Q: The target is a KTSC domain-containing protein from Pedobacter agri: MKNYQLTITVGTDNRKFDLAEYMFHDGERCKYHVFENGILLAAFVPDHHNFLQLCKNPGHLDDDLVDLLADSLESHIPPIPKVI

The starting antibody Fv, numbered sequentially along each chain, is: VH: QVQLVQSGGEVKKPGASVKVSCKASGYTFSDYAISWVRQAPGQGLEWMGWIYSSIDSTNYEQKFQGRVTMTTDTSTGTAYMELRSLTSDDTAVYYCARILGIENPRNTRKIFAVWGQGTTVTVSS VL: DIQLTQSPDSLAVSLGERATINCKSSQSLYSSVLGKNKLAWYQQKPGQPPKLLIYWASTRESGVPDRFSGSGSGTDFTLTISSLQAEDVAVYYCQQTYSGSPTFGGGTKVDIK

Here is the predicted structure of the unmutated complex.
Amino acid sequence: MKNYQLTITVGTDNRKFDLAEYMFHDGERCKYHVFENGILLAAFVPDHHNFLQLCKNPGHLDDDLVDLLADSLESHIPPIPKVI
Amino acid sequence: QVQLVQSGGEVKKPGASVKVSCKASGYTFSDYAISWVRQAPGQGLEWMGWIYSSIDSTNYEQKFQGRVTMTTDTSTGTAYMELRSLTSDDTAVYYCARILGIENPRNTRKIFAVWGQGTTVTVSS
Amino acid sequence: DIQLTQSPDSLAVSLGERATINCKSSQSLYSSVLGKNKLAWYQQKPGQPPKLLIYWASTRESGVPDRFSGSGSGTDFTLTISSLQAEDVAVYYCQQTYSGSPTFGGGTKVDIK
């Protein structure tokens, strides 16, 4: 399990999120968990093309914030191959 | 091509359950969520929930929470929707639908590009 | 929940004439993250499932004839059939894909006058 911090601009605010990455699926199928101030907001799983898909949304995040988080996570993991 | 084929129509009594199947073909089943949408006679469309087939991750509309279970069998590419404690208000055509998959399915996750033929469920005493 | 109001409830249009269907949302459907208005249009012919016509307010789905176009932004959206054909007799639904559970408009029935 790896941990890092992301700062993402949401509207005019810079918000800090903590990411937990699970290295294998030992009972946890959502590879990336996103926390803010210790609270689990959302979790993501890569699809077969390595796009992150929403797996859990306990923070009840709206779709725009979900998409911002997913886009930011994708920019911080290995490049996803282009699929035409 | 991409196709969703649903199980046949059913007649049920109040209090019973119904389980509708949706067989997918023509694409990698685990790449896309399947939604269930119903339509009562002479009425509009009502979203019931979705399942992301690769991980059995579900999201149910609040109205159906506790009464609906959505599952998949990835080995056969089949989605299932079970609705319990049926009443006459549940009489409807039930559709499965797959999201639009252009580039990143996350950007189109609520846009339904492929639909099954529908399954008529009639609940009568 | 986001409410969608379609108008009119029904519409009769002569063959080859223009049909215009309106959809009004209780809140803006514009996503600044995606840069799109998250609204879709579906056609449902009698006895058939819905068919996707337009997504992101104005993007035509593959295989949909050019006579179908979508426009509008924010809360007000329009589906236009520029030259109505006999096969266009259907009920048309708008749908928001912006937030929460996807919700549909009440439908607009289009008939030949």
């Amino acid at each position: 399990m790896k941990n890092y911090q992301l700062t993402i601009t949401v509207g005019t605010d810079n918000r800090k999120f903590d990411l937990a990455e699970y290295m294998f699926h030992d009972g946890e199928r959502c590879k990336y968990h996103v926390f803010e101030n210790g609270i689990l907001l959302a979790a993501f799983v890569p699809d077969h093309h390595n796009f992150l898909q929403l797996c859990k949304n306990p923070g009840h995040l709206d779709d725009d914030l979900v998409d911002l988080l997913a886009d930011s996570l994708e920019s911080h993991i290995p490049p996803i191959p282009k699929v035409i | 091509q991409v196709q969703l084929v649903q199980s046949g129509g059913e007649v049920k009594k109040p209090g019973a359950s119904v389980k509708v199947s949706c067989k997918a073909s023509g694409y990698t089943f685990s790449d896309y969520a399947i939604s269930w949408v119903r339509q009562a006679p002479g009425q509009g469309l009502e979203w019931m929930g979705w399942i992301y087939s690769s991980i059995d991750s579900t999201n149910y509309e609040q109205k159906f929470q506790g009464r609906v279970t959505m599952t998949t069998d990835t080995s056969t590419g089949t989605a299932y929707m079970e609705l319990r404690s049926l009443t006459s208000d549940d009489t409807a055509v039930y559709y499965c639908a797959r999201i639009l998959g252009i580039e990143n399915p996350r950007n189109t996750r609520k846009i339904f590009a492929v639909w099954g033929q529908g399954t008529t469920v009639t609940v009568s005493s | 929940d986001i409410q969608l109001t379609q108008s009119p409830d029904s519409l009769a249009v002569s063959l080859g004439e223009r049909a215009t269907i309106n959809c009004k949302s209780s809140q803006s459907l514009y996503s600044s993250v995606l840069g799109k208005n998250k609204l879709a249009w579906y056609q449902q012919k009698p006895g058939q499932p819905p068919k996707l016509l337009i997504y992101w307010a104005s993007t035509r789905e593959s295989g949909v004839p050019d006579r179908f176009s979508g426009s509008g932004s924010g809360t007000d959206f329009t589906l236009t059939i520029s030259s109505l054909q006999a096969e266009d007799v259907a009920v048309y639904y708008c749908q928001q894909t912006y937030s929460g559970s996807p919700t549909f408009g009440g439908g607009t029935k289009v008939d030949i006058k």

A: Every structure and outcome here is computed, and none rests on a binding measurement.

Q: Can you estimate whether HC Ser54Arg and Arg106Tyr with LC Ser99Gly and Gly100Leu improve, impair or maintain binding?

A: They likely impair it severely, leaving no reliable pose. Residues without an HC or LC label are the target's. HC Arg106, in CDR-H3, forms salt bridges with Asp67, Asp71 and Glu74 and hydrogen-bonds to the Leu52 backbone. Neutral tyrosine cannot replace that charge, a plausible cause, though the other mutations, at positions with little or no contact, may contribute. The starting design remains the incumbent.

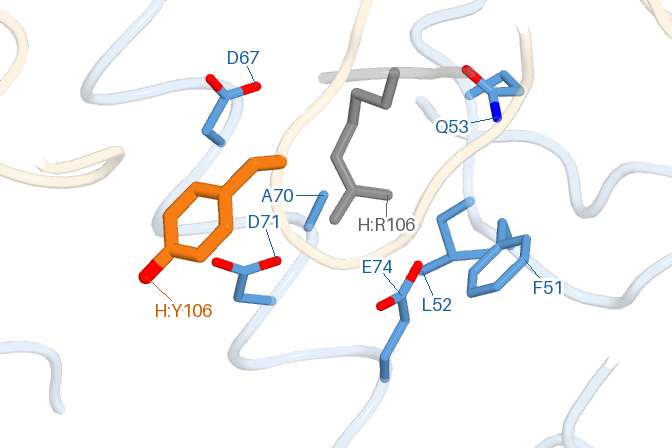
HC Arg106Tyr overlaid on the earlier pose near Asp67, Asp71 and Glu74, with the old side chain gray, the new one orange and target residues blue. The close-ups each come from a single predicted structure, whose polar contacts are dashed; the text goes by what most predictions agree on, which may be fewer bonds.

Q: Would HC Ser30Thr with LC Ser99Leu strengthen the grip on the target?

A: No, the predicted grip is far weaker, and the pose becomes uncertain. HC Ser30 in CDR-H1 hydrogen-bonds to His48, while LC Ser99 in CDR-L3 grazes Asp62 and Asp63. Threonine's extra methyl might disturb that bond, or greasy leucine might sit badly beside the acids.

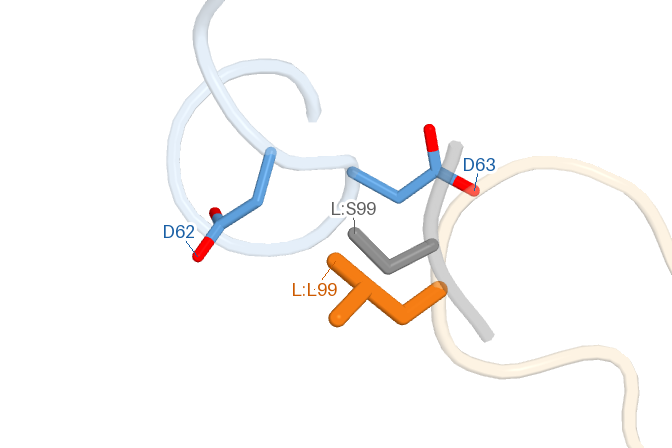
LC Ser99Leu beside Asp62 and Asp63.

Q: What's the verdict on LC Val33Ile?

A: Unfavourable, with weaker predicted binding. In CDR-L1, valine rests against Asp64, Asp67 and Leu68 on the target's helix, and isoleucine keeps all but Asp67. Farther away, HC Ser57 and HC Asn104 lose their hydrogen bonds, although HC Ser54 gains one. The larger side chain may shift the whole antibody.

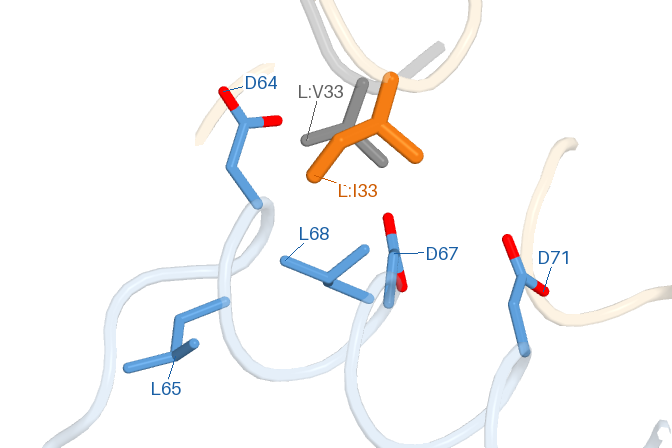
LC Val33Ile beside Asp64, Asp67 and Leu68.

Q: What's the binding outcome of HC Asn107Tyr with LC Gly100Thr?

A: A predicted improvement, making this candidate the incumbent. Neither original residue has a steady contact. HC Tyr107 lies against Asp67 and Asp71 and hydrogen-bonds to Asp71, while LC Thr100 brushes His60, Leu61 and Asp62. Tyrosine offers a broad ring and a donor suited to an acidic surface, but the pairing leaves its share of the gain unknown.

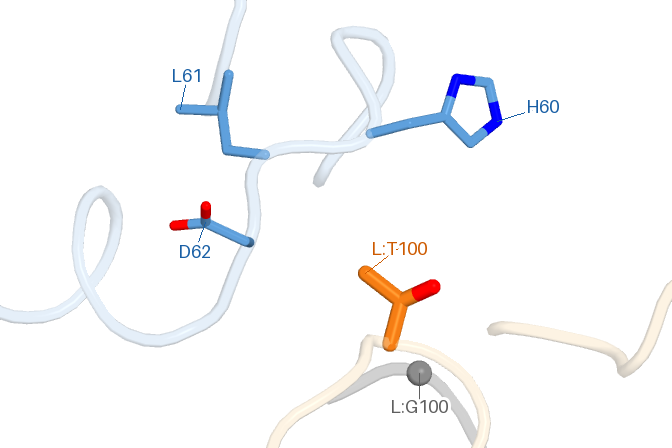
LC Gly100Thr near His60, Leu61 and Asp62.

Q: Do HC Asp31Asn and Tyr107Asn with LC Ser31Leu and Leu34Trp improve, impair or maintain binding?

A: They likely impair it greatly, and no dependable pose emerges. The incumbent has hydrogen bonds from HC Asp31 to His48, HC Tyr107 to Asp71 and LC Ser31 to Asp64. Leucine cannot supply the last of these, and the rest are put at risk. LC Leu34 has no steady contact to lose.

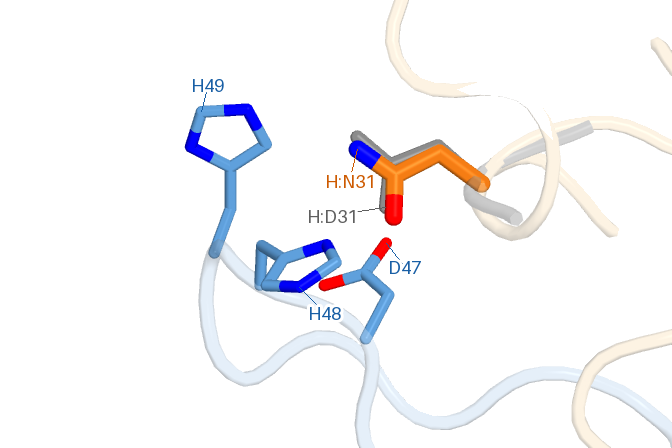
HC Asp31Asn overlaid on the earlier pose near Asp47, His48 and His49.

Q: Would HC Leu100Ile, Pro105Phe, Tyr107Gly and Arg109Pro tighten the hold?

A: No, the modelled hold is much weaker, with no trustworthy pose. All lie in CDR-H3. HC Leu100 and Pro105 contribute little contact, but HC Arg109 forms salt bridges with Asp63 and Asp67. Removing its charge and the ring of HC Tyr107 probably costs contacts, and relocating a proline may reshape the loop.

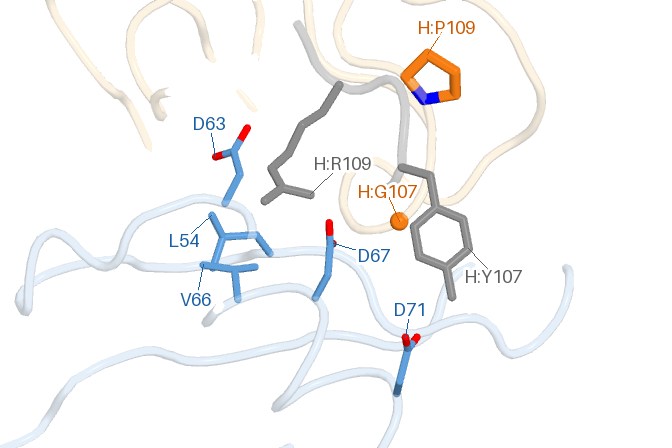
HC Arg109Pro and Tyr107Gly overlaid on the earlier pose near Asp63, Asp67 and Asp71.

Q: How do HC Asp56Trp and Glu103Trp fare?

A: Unfavourably, with lower predicted affinity. HC Trp56 reaches Arg29, where aspartate had no steady contact, and HC Trp103 leans on Phe51 as glutamate did. HC Ser54 loses its backbone hydrogen bond to Arg29. The added bulk brings no net benefit, though the contacts don't clearly show why.

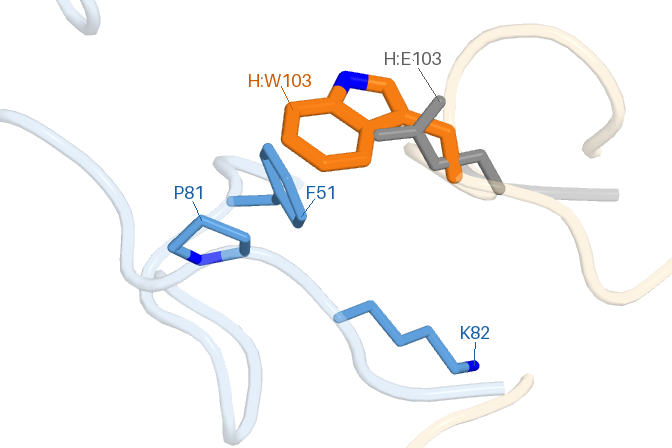
HC Glu103Trp near Phe51, Pro81 and Lys82.

Q: What does HC Ser57Val do to binding?

A: A reduction is predicted. This CDR-H2 serine hydrogen-bonds to the backbone of Cys55, in a target strand. Valine touches Cys55 but lacks a hydroxyl, and neighbouring contacts with Arg29 disappear. The polar bond seems worth more than the packing that replaces it.

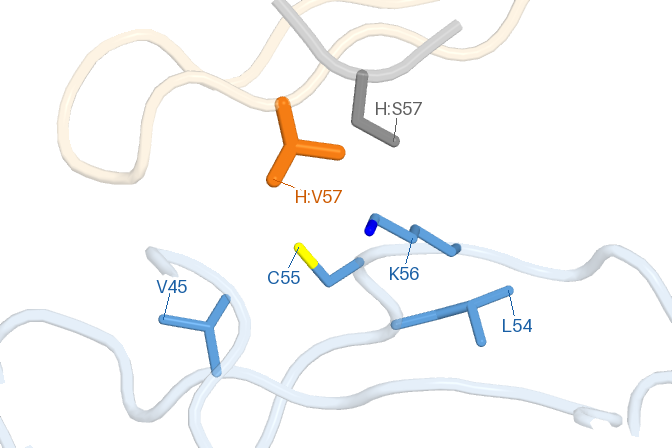
HC Ser57Val beside Leu54, Cys55 and Lys56.

Q: What is your estimate for HC Ser57Ile?

A: It likely impairs binding. Isoleucine reaches Arg29 as well as Cys55, yet it too gives up the hydrogen bond, and HC Ser54 and Ile55 again lose hold of Arg29. Extra hydrophobic surface apparently cannot compensate.

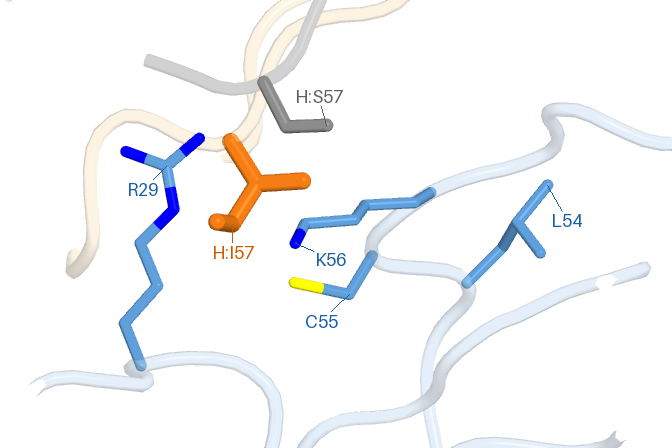
HC Ser57Ile beside Arg29 and Cys55.

Q: Would HC Ser57Ala with Arg106Lys strengthen the grip?

A: No, predicted binding falls sharply, and the pose is unresolved. Alanine removes the hydroxyl that bonds to Cys55. Lysine stays positive but lacks arginine's broad guanidinium group, which may be needed to engage Asp67, Asp71, Glu74 and the Leu52 backbone together. Either change could be responsible.

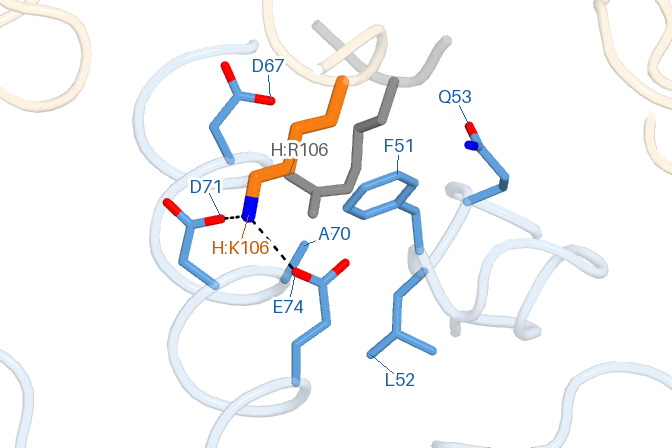
HC Arg106Lys near Leu52, Asp67, Asp71 and Glu74.

Q: What's the verdict on HC Thr28Arg, Asn104Phe, Tyr107Leu and Arg109Glu?

A: Very unfavourable in the prediction, which finds no convincing pose. HC Thr28 only skims His48, but the others remove side chains that hydrogen-bond to Gln53 and Asp71 or pair with Asp63 and Asp67. Glutamate facing those last acids probably adds repulsion, though its effect isn't isolated.

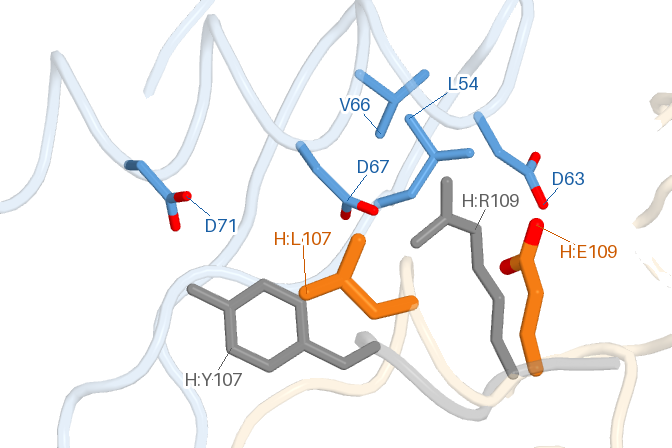
HC Arg109Glu and Tyr107Leu overlaid on the earlier pose near Asp63, Asp67 and Asp71.

Q: What's the outcome of HC Ser30Arg and Arg109Trp with LC Ser31Gly and Thr100Tyr?

A: A reduction in computed binding. HC Trp109 settles against Gln53 and Leu54, giving up the salt bridges to Asp63 and Asp67, and LC Gly31 loses the hydrogen bond to Asp64. HC Arg30 and LC Tyr100 turn glancing contacts into packing against His48 and His60, respectively. That seems a poor exchange for the lost polar bonds.

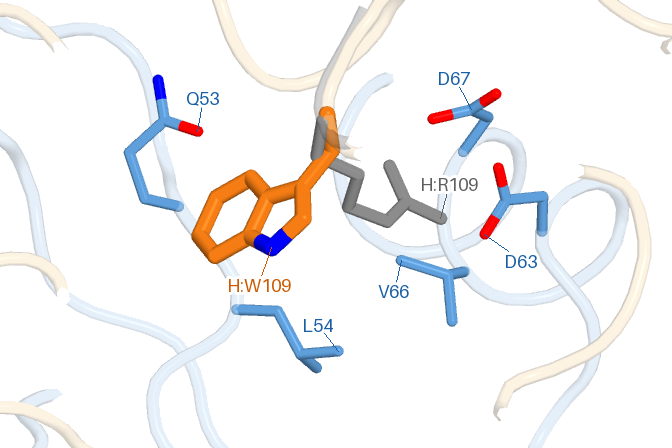
HC Arg109Trp near Gln53, Leu54, Asp63 and Asp67.

Q: Do HC Ile55Tyr and Tyr107Asn improve, impair or maintain binding?

A: They likely impair it heavily, and no credible pose results. HC Ile55 nestles against Arg29 and Cys55, where tyrosine may be too large. The other mutation removes the ring covering Asp67 and Asp71, but the starting design holds a pose with HC Asn107, so that alone seems an incomplete explanation.

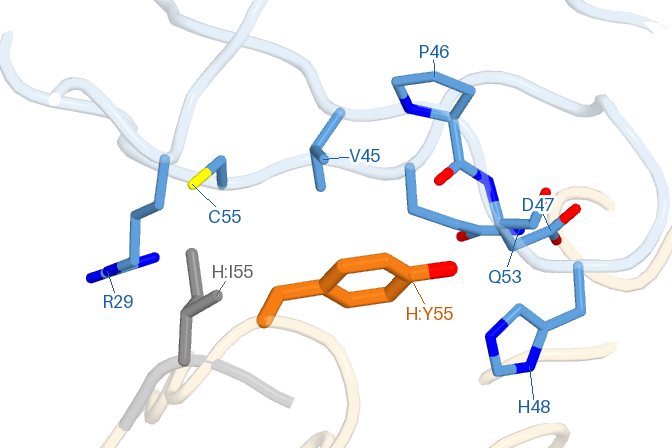
HC Ile55Tyr near Arg29, Val45 and Cys55.

Q: Would HC Ile102Val strengthen the grip?

A: Yes, it is predicted to, and this candidate becomes the incumbent. Isoleucine has no steady target contact, and valine merely grazes Lys82, so contacts don't explain the gain. The smaller side chain might help CDR-H3 settle.

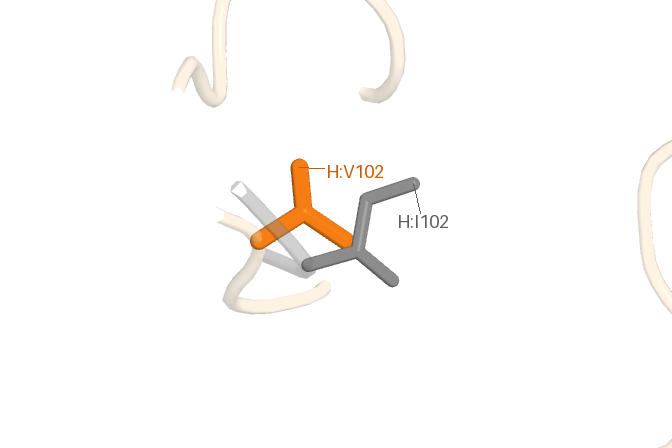
HC Ile102Val, with no target residue close enough to be drawn.

Q: What's the verdict on HC Asp31Tyr, Pro105Asn and Tyr107Lys with LC Thr100Leu?

A: Strongly unfavourable for predicted binding, with the pose left in doubt. In the incumbent, HC Asp31 hydrogen-bonds to His48, HC Pro105 meets Gln53, HC Tyr107 bonds to Asp71 and LC Thr100 touches His60. Lysine might suit the nearby acids, but any benefit is hidden among the changes at these sites.

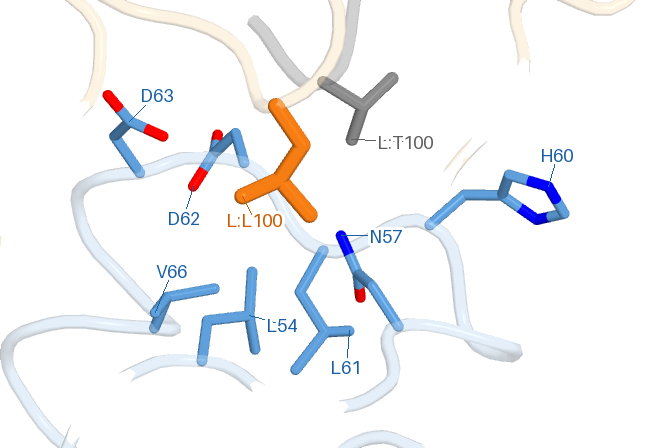
LC Thr100Leu overlaid on the earlier pose near His60, Leu61 and Asp62.

Q: What's the binding outcome of HC Ile55Val?

A: No meaningful shift is predicted, so the incumbent stays. Valine keeps the contacts with Arg29 and Cys55 and loses the one with Val45, suggesting that isoleucine's extra carbon is dispensable.

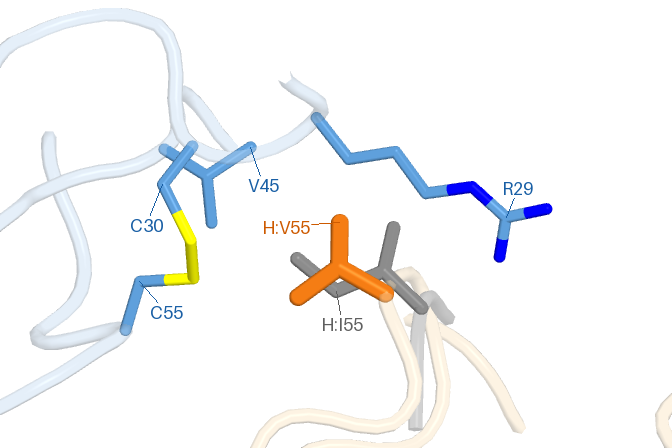
HC Ile55Val beside Arg29, Val45 and Cys55.

Q: What is your estimate for HC Thr28Asn, Tyr32Phe, Ile55Val and Lys110Arg together?

A: They likely improve binding, and all pass into the new incumbent. HC Asn28 packs against and hydrogen-bonds to His48, where threonine had no steady contact, and HC Asp31 engages His48 more fully. HC Phe32 gives up a faint touch on Lys82, HC Val55 behaves as before, and HC Arg110 preserves the salt bridge to Asp63. LC Lys38 loses its bridge to Asp67. A firmer hold on His48 may explain the gain, but no single mutation can be credited.

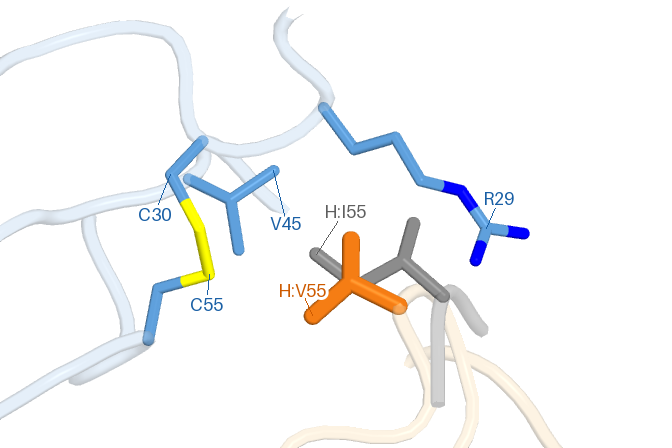
HC Ile55Val beside Arg29, Val45 and Cys55 in the combined candidate.

Q: Would HC Arg110Asn strengthen the grip?

A: No, it weakens the predicted grip. Short, neutral asparagine loses the salt bridge to Asp63 and finds no steady replacement. HC Asn28, Tyr107 and Arg109 also lose some packing, suggesting that this charge helps steady the wider interface.

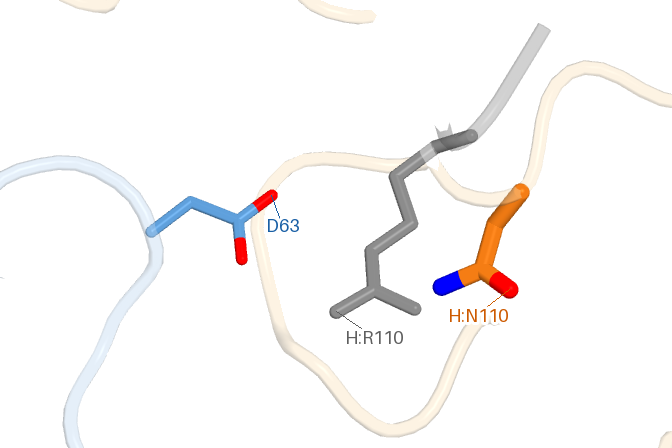
HC Arg110Asn near Asp63.

Q: Which design comes out best overall?

A: The one carrying HC Thr28Asn, Tyr32Phe, Ile55Val, Ile102Val, Asn107Tyr and Lys110Arg with LC Gly100Thr. Its modelled interface is confident, and its predicted binding is far better than the starting design's.

Its sequence is: VH: QVQLVQSGGEVKKPGASVKVSCKASGYNFSDFAISWVRQAPGQGLEWMGWIYSSVDSTNYEQKFQGRVTMTTDTSTGTAYMELRSLTSDDTAVYYCARILGVENPRYTRRIFAVWGQGTTVTVSS VL: DIQLTQSPDSLAVSLGERATINCKSSQSLYSSVLGKNKLAWYQQKPGQPPKLLIYWASTRESGVPDRFSGSGSGTDFTLTISSLQAEDVAVYYCQQTYSTSPTFGGGTKVDIK

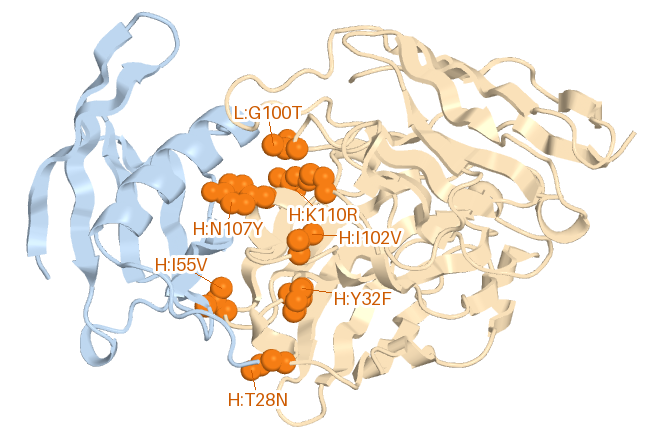
The final complex, with the target pale blue, the binder pale orange and side chains that differ from the start shown as orange spheres.

Q: What does this target want from a binder?

A: The predictions favour positive charge and hydrogen-bond donors against its acidic helical face. HC Arg106, Arg109 and Arg110 cover Asp63, Asp67, Asp71 and Glu74, HC Tyr107 bonds to Asp71, and LC Ser31 bonds to Asp64, with compact LC Val33 alongside.

On the strands, they favour the hydroxyl of HC Ser57 for the Cys55 backbone, the amide of HC Asn104 for Gln53, and valine or isoleucine at HC position 55. Small polar side chains at HC positions 28, 30 and 31 hold the His48 loop.

Single mutations argue against replacing HC Ser57 with a hydrophobic residue, enlarging LC Val33 or neutralising HC Arg110. Combined mutations suggest, less certainly, avoiding changes to HC Arg106 or Arg109 and bulky aromatics in CDR-H2.